# Fitting a nanobody to ribosomal protein uS9

This site on uS9, a protein of the bacterial small ribosomal subunit, mixes helical leucines and isoleucines with lysines, arginines and glutamates. A binder has to cover the nonpolar side chains without stranding the charges beside them. All structures here are model-generated, and all binding effects are predicted from them rather than measured.

Target: MEKTNALGRRKEATARVNILHGEGSGKFTINGEDYKKYFPQGIYQLIIEQPFKILGLEGRYDFTANTRGGGVKGQAEAIRLGISRALIAINPEYRSLLKKSGLLTRDPRVVERKKPGKKKARKSFQFSKR

Starting nanobody: QVQLQESGGGLVQAGGSLRLSCAASGTISNILLEGWYRQAPGKEREFVAAIFSNGDTIYADSVKGRFTISRDNAKNTVYLQMNSLKPEDTAVYYCAVIEIGRNYRSLYAYWGQGTQVTVSS

Computed backbone of the complex, before any changes:
Amino acid sequence: MEKTNALGRRKEATARVNILHGEGSGKFTINGEDYKKYFPQGIYQLIIEQPFKILGLEGRYDFTANTRGGGVKGQAEAIRLGISRALIAINPEYRSLLKKSGLLTRDPRVVERKKPGKKKARKSFQFSKR
Amino acid sequence: QVQLQESGGGLVQAGGSLRLSCAASGTISNILLEGWYRQAPGKEREFVAAIFSNGDTIYADSVKGRFTISRDNAKNTVYLQMNSLKPEDTAVYYCAVIEIGRNYRSLYAYWGQGTQVTVSS
């Protein structure tokens, strides 16, 4: 089965990601384990899933990852960057959406923050009702 | 629970136009993007267009110059204006909203049921 690999890094964590090109079942394996077993906390599972959600590719690909170093958050973010880079290698048209969504940076805070309104928006107004 | 409903699909001749609508119901607290994706028979789902919360837009290369995404915040509706349609544009079109989770580290995707667009030659 054809594979595409890429590296991701975050702080002290590194990840080598291989995306399998065949028709996948959405199977994700990290360091030899199912990703939900490797990252039992749902927040890290959601981080791993982000590139597929943004591109509309949920369920399309399987991947394996080998990660080392850092903590669990850093590892999840390193894998996410590796997934993003591998997906771009599969289809270069994915780059613009992934880049705009902040998934091609080692600092994931860009994904997590509202970008507009920096000049006016320093917590001067909170929507607590939603 | 966010619910998305597409409308505006149909059969159209090549060179024609269609306008897709995506009405959202429910509460979404922090939107990263609202987008359109499509899936043709026997092909993988592909990205078409997105509008980000700051108003920036991104288009797939295959639709640039022909399709326009826009948002009407008062109606809580996103539109895809599709001009100069080609048979290659035939697909089920899905709208999606990508929400940023409250911890700002997670994303949640909400999908519509899809609307068929068929472009005859």

Numbering runs sequentially along each chain, not by an antibody scheme. Substitutions are always in the binder, and each trial modifies the incumbent, the best design so far.

## Trial 1: S106→D

Next to the starting incumbent, the S106→D variant is predicted to bind worse. In CDR3, serine rests against target L46, whereas aspartate meets target I43 as the binder repositions. Framework E44 also loses its hydrogen bond to target Y94. The rearrangement may matter more than the charge itself.

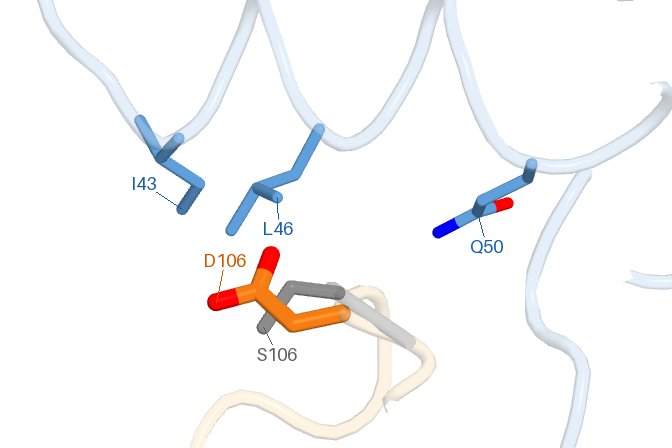
S106→D near target I43, L46 and Q50, with the old side chain gray, the new one orange and target residues blue. Throughout, dashed lines are the polar contacts of just the one model drawn; some don't hold up in repeat predictions, and the text doesn't count them.

## Trial 2: L33→W and I58→L

If L33→W and I58→L are introduced, binding is expected to weaken. In CDR1, L33 only grazes target L97 and S101; tryptophan leans on the first and hydrogen-bonds to the second. In CDR2, position 58 trades target K100 for L97. The binder moves and its D56 loses nonpolar contact with K100, so losses elsewhere may outweigh the local gains.

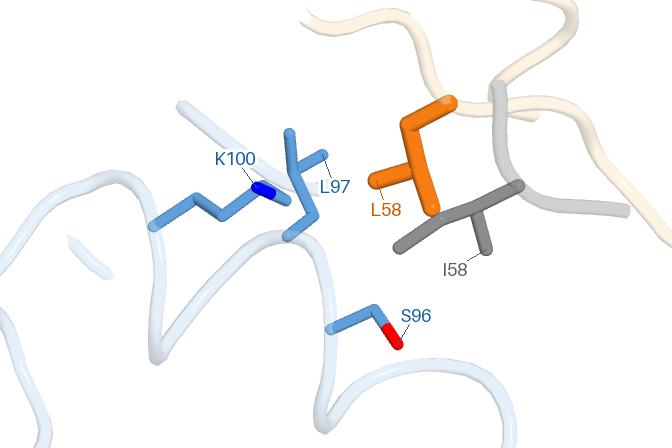
I58→L with target S96, L97 and K100.

## Trial 3: L33→F, S106→D and Y108→K

Per the model, L33→F, S106→D and Y108→K together probably boost affinity. F33 reaches target I54 and L97, D106 stays against target L46, and K108 gives up tyrosine's contact with L46. A ring bridging two aliphatic residues is a plausible source of the gain, though nothing isolates it. S106→D, unfavorable alone, can evidently belong to a better combination. All three carry forward.

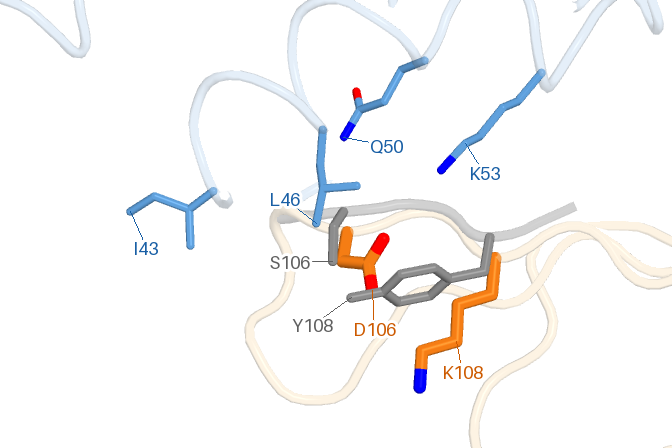
S106→D and Y108→K with target I43, L46, Q50 and K53.

## Trial 4: R105→Y

Here R105→Y raises predicted binding. The CDR3 arginine touches target I47 but holds its positive charge near target K73. Tyrosine removes that pairing and covers both target I43 and I47, while the backbone hydrogen bond to target Q50 passes to binder Y104. Less repulsion and better nonpolar coverage probably both help. This variant becomes the incumbent.

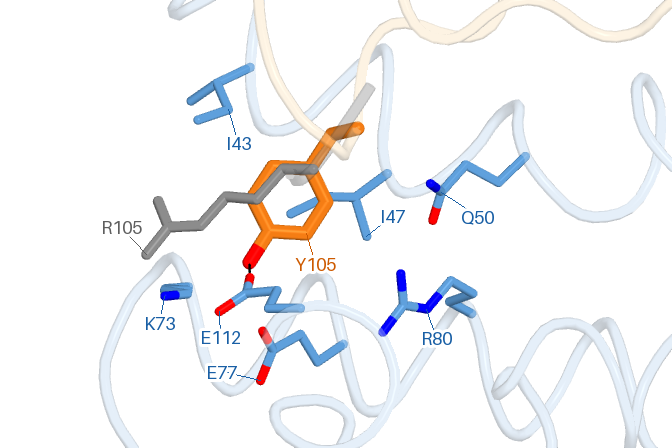
R105→Y with target I43, I47, Q50 and K73 among its neighbors.

## Trial 5: I58→D, N103→D and Y105→L

If I58→D, N103→D and Y105→L are engineered in, the target is predicted to find the binder a far looser partner. D58 hydrogen-bonds to target S96 and the L97 backbone, but its salt bridge to target K100 merely replaces that of binder D56. Previously unengaged, position 103 now brushes target I43, and L105 still meets target I43 and I47. Desolvating carboxylates or losing the ring could each be costly.

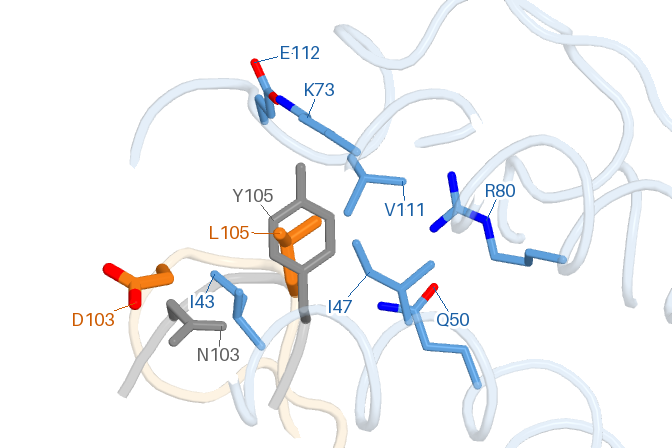
Y105→L and N103→D with target I43, I47, Q50 and K73 among their neighbors.

## Trial 6: N54→D

Next to the incumbent, the N54→D variant binds about equally well in the model. The CDR2 asparagine has no lasting contact, while aspartate forms a salt bridge with target K100. Binder Y104 loses its backbone bond to target Q50, and an exposed ion pair may be worth little against water. N54 stays.

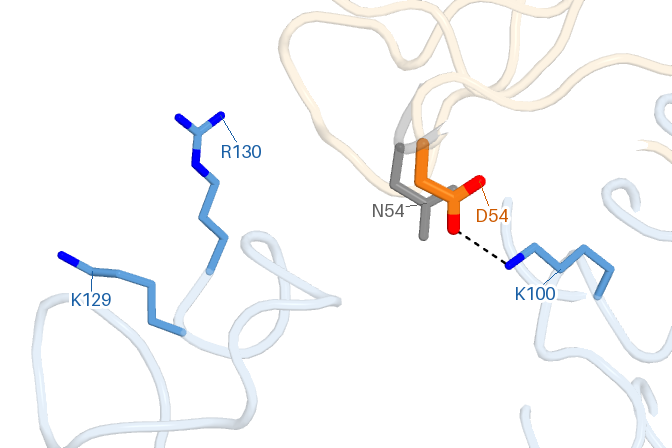
N54→D with target K100, K129 and R130.

## Trial 7: F52→W

If F52→W is introduced, predicted binding stays about the same. Either CDR2 ring lies against target L97 and K100, whose long aliphatic stem offers nonpolar surface. Binder Y59 gains a backbone bond to target S96 without net benefit, which suggests that phenylalanine is already large enough. F52 stays.

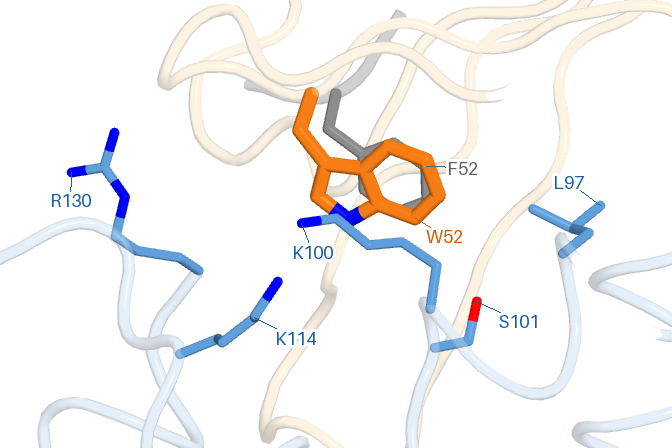
F52→W with target L97, K100 and S101 among its neighbors.

## Trial 8: I31→L

Per the model, I31→L probably leaves affinity unaltered. Neither isomer at this CDR1 position engages the target consistently, so reshaping the side chain has little to act on. The incumbent stands.

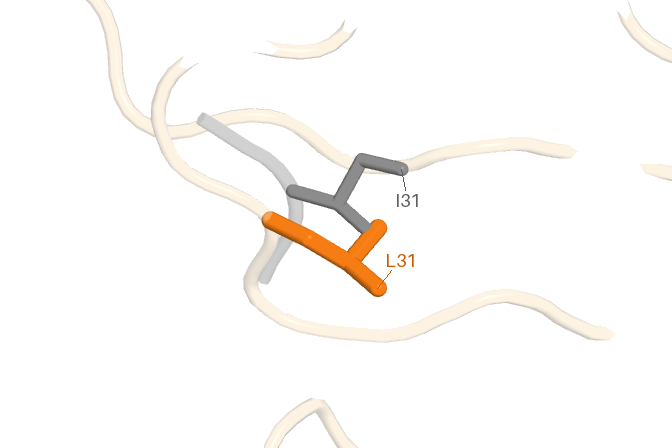
I31→L, with no target residue near enough to draw.

## Trial 9: I31→R and L107→V

Here I31→R with L107→V lowers computed binding. Position 31 remains unengaged. In CDR3, L107 spans target Q50 and I54; valine keeps Q50 and the backbone bond to target K53 but no longer reaches I54. That lost contact is the likelier cause, though the arginine cannot be excluded.

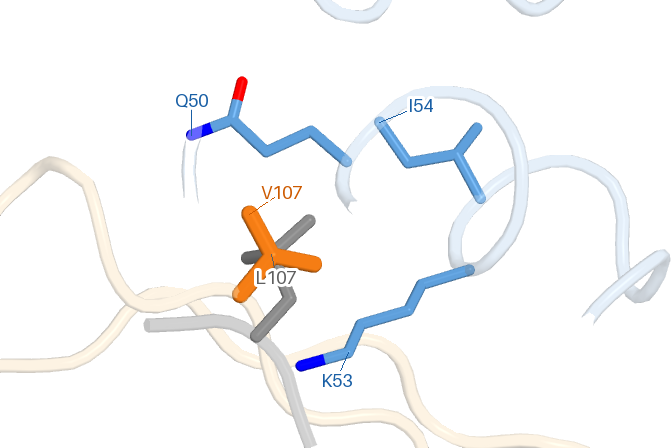
L107→V with target Q50, K53 and I54.

## Trial 10: F52→L, I58→M and Y104→F

With F52→L, I58→M and Y104→F engineered in, the target is expected to find a far looser partner. L52 loses target L97, which M58 picks up, and F104 adds target F125 to tyrosine's contacts. The binder shifts, breaking the salt bridge from its E44 to target R60. Methionine may be a poor stand-in for the ring over L97, but the causes are entangled.

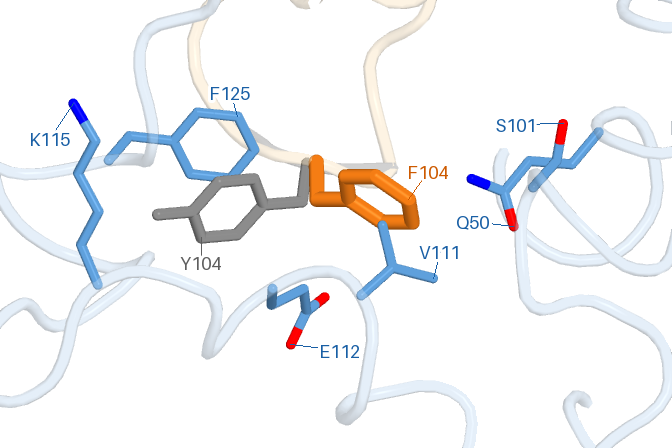
Y104→F with target Q50, E112 and F125 among its neighbors.

## Trial 11: I58→A and E99→K

Next to the incumbent, the variant with I58→A and E99→K is predicted to bind better. Alanine still touches target S96 and K100, while CDR3 position 99 makes no lasting contact with either charge. Binder D56 loses K100, but F52 gains target S101, Y59 bonds through its backbone to S96, and A60 meets target E93. Less bulk may let CDR2 settle closer, although K99 could also contribute. Both carry forward.

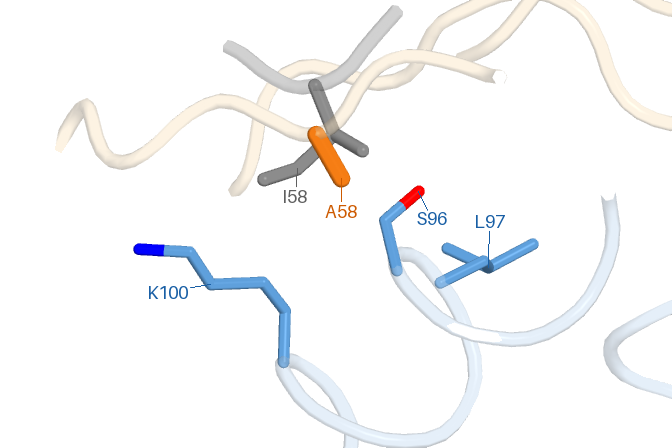
I58→A with target S96, L97 and K100.

## Trial 12: F52→L, A58→V and L107→M

If F52→L, A58→V and L107→M are introduced, modelled binding weakens greatly. L52 gives up target L97 and S101. V58 adds L97, but binder Y59 loses its bond to target S96. M107 keeps target Q50 and I54 while losing K53, backbone bond included. Both trials containing L52 fare badly, which implicates it without isolating it.

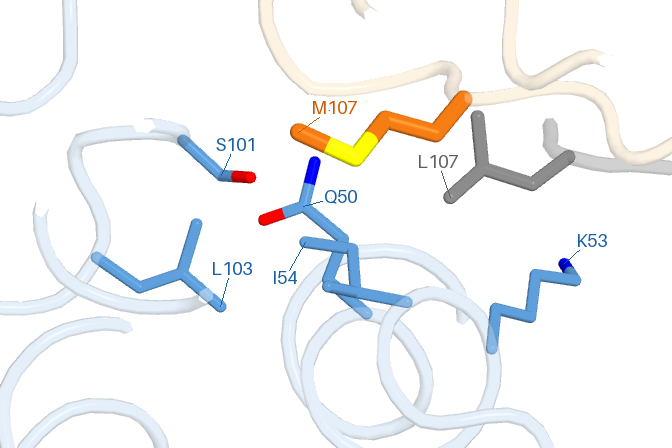
L107→M with target Q50, K53 and I54 among its neighbors.

## Trial 13: Y105→F and L107→I

Per the model, Y105→F with L107→I probably lowers affinity. F105 still covers target I43 and I47 but loses the backbone bond to target Q50. I107 retains only a touch on target K53, losing Q50, I54 and its backbone bond. As with valine, branching next to the backbone seems to suit this position poorly.

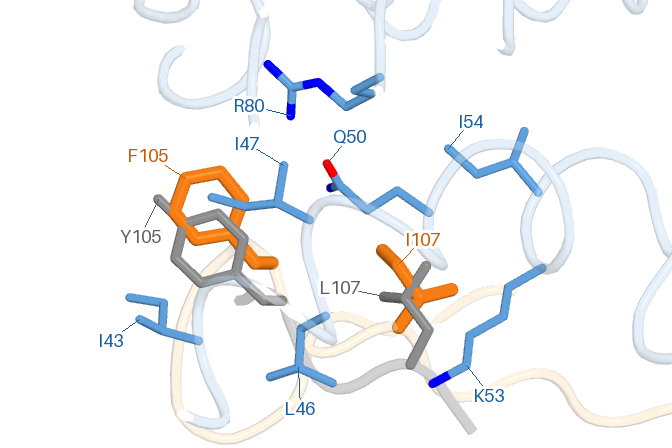
Y105→F and L107→I with target I43, I47, Q50, K53 and I54 among their neighbors.

## Trial 14: F33→P and A50→P

Here F33→P with A50→P sharply lowers predicted binding. In the incumbent, F33 bridges target I54 and L97, and CDR2's A50 skims L97. The variant cannot be placed reliably, so its contacts are unknown. Besides removing the aromatic ring, the prolines may distort the strands that support this face.

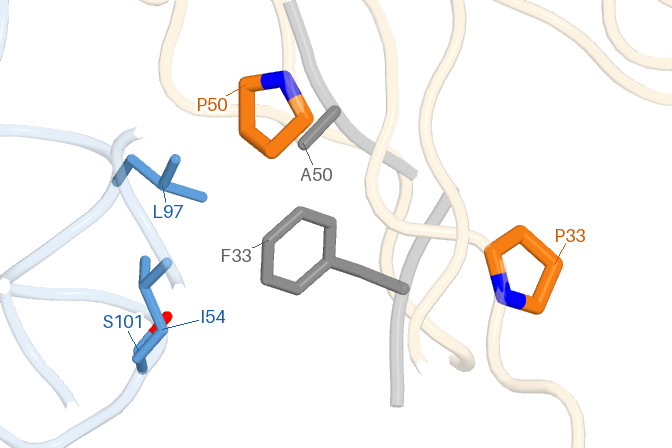
F33→P and A50→P laid onto the earlier design's pose, with target I54, L97 and S101.

## Trial 15: A58→P

With A58→P engineered in, the target is predicted to find an essentially unchanged partner. Proline keeps alanine's contacts with target S96 and K100, consistent with a compact residue sufficing here. A new hydrogen bond from framework E46 to target N91 brings no clear advantage. A58 stays.

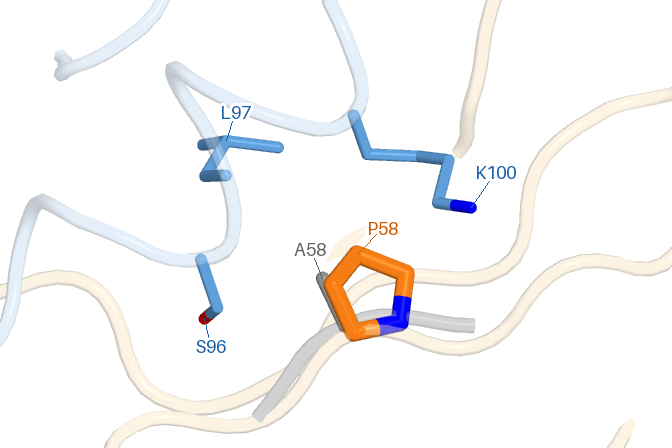
A58→P with target S96, L97 and K100.

## Trial 16: F33→L, A58→S and Y105→T

Next to the incumbent, the variant with F33→L, A58→S and Y105→T is computed to bind far worse. L33 lets go of target I54 and only grazes L97 and S101. S58 adds hydrogen bonds to target S96 and L97, and T105 adds target L46, but binder E44 loses its salt bridge to target R60. The new contacts apparently cannot replace that pairing and two rings.

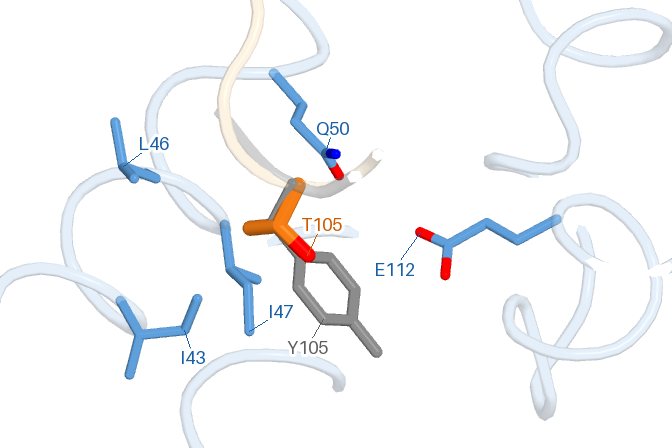
Y105→T with target I43, L46, I47, Q50 and E112, the old binder laid onto the new pose.

## Trial 17: Y105→H and A109→R

If Y105→H and A109→R are introduced, binding is expected to weaken greatly. H105 retains tyrosine's partners, target I43, I47 and Q50. A109 only skims target K53, whereas arginine bonds to the target backbone at K53 and I54 and pairs with target E58. These contacts do not explain the drop; burying more polar groups is one possible cost.

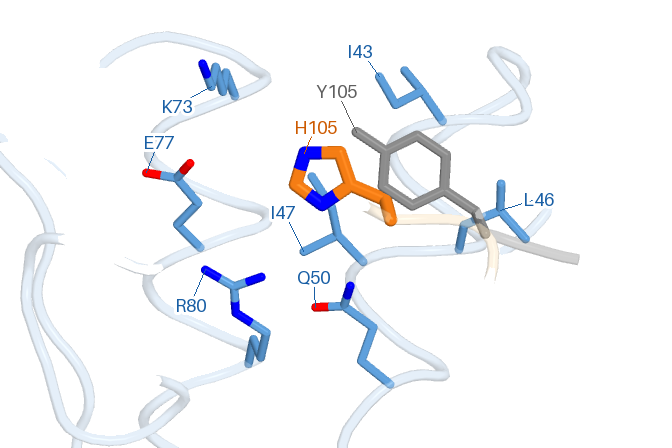
Y105→H with target I43, I47, Q50 and K73 among its neighbors.

## What the target wants

The best design comes from trial 11 and carries L33→F, I58→A, E99→K, R105→Y, S106→D and Y108→K. It is predicted to bind far better than the start, with a confidently modelled interface.

Final nanobody: QVQLQESGGGLVQAGGSLRLSCAASGTISNILFEGWYRQAPGKEREFVAAIFSNGDTAYADSVKGRFTISRDNAKNTVYLQMNSLKPEDTAVYYCAVIKIGRNYYDLKAYWGQGTQVTVSS

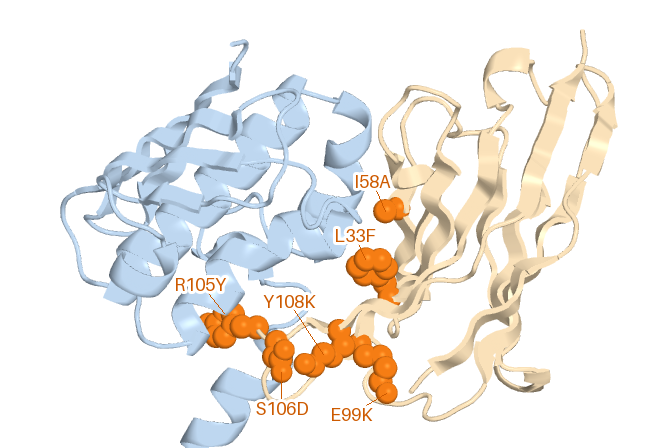
The final complex, with the target pale blue, the binder pale orange and side chains that differ from the start as orange spheres.

The predictions favor aromatic cover for the target's nonpolar patches: binder F33 across I54 and L97, phenylalanine or tryptophan at 52 over L97 and K100, and tyrosine at 105 over I43 and I47. They favor leucine at binder 107, spanning target Q50, K53 and I54, and compact alanine or proline at 58 beside target S96 and K100. The framework contributes too, with Y37 and F47 against target L97 and E44 paired with target R60. Of the retained substitutions, only R105→Y is shown to help alone.

The predictions argue against arginine at binder 105 near target K73 and, from combined substitutions only, against leucine at 52, valine or isoleucine at 107, and paired prolines at 33 and 50. Extra hydrogen bonds and salt bridges repeatedly fail to improve predicted binding, so they are a poor reason to give up a close nonpolar fit.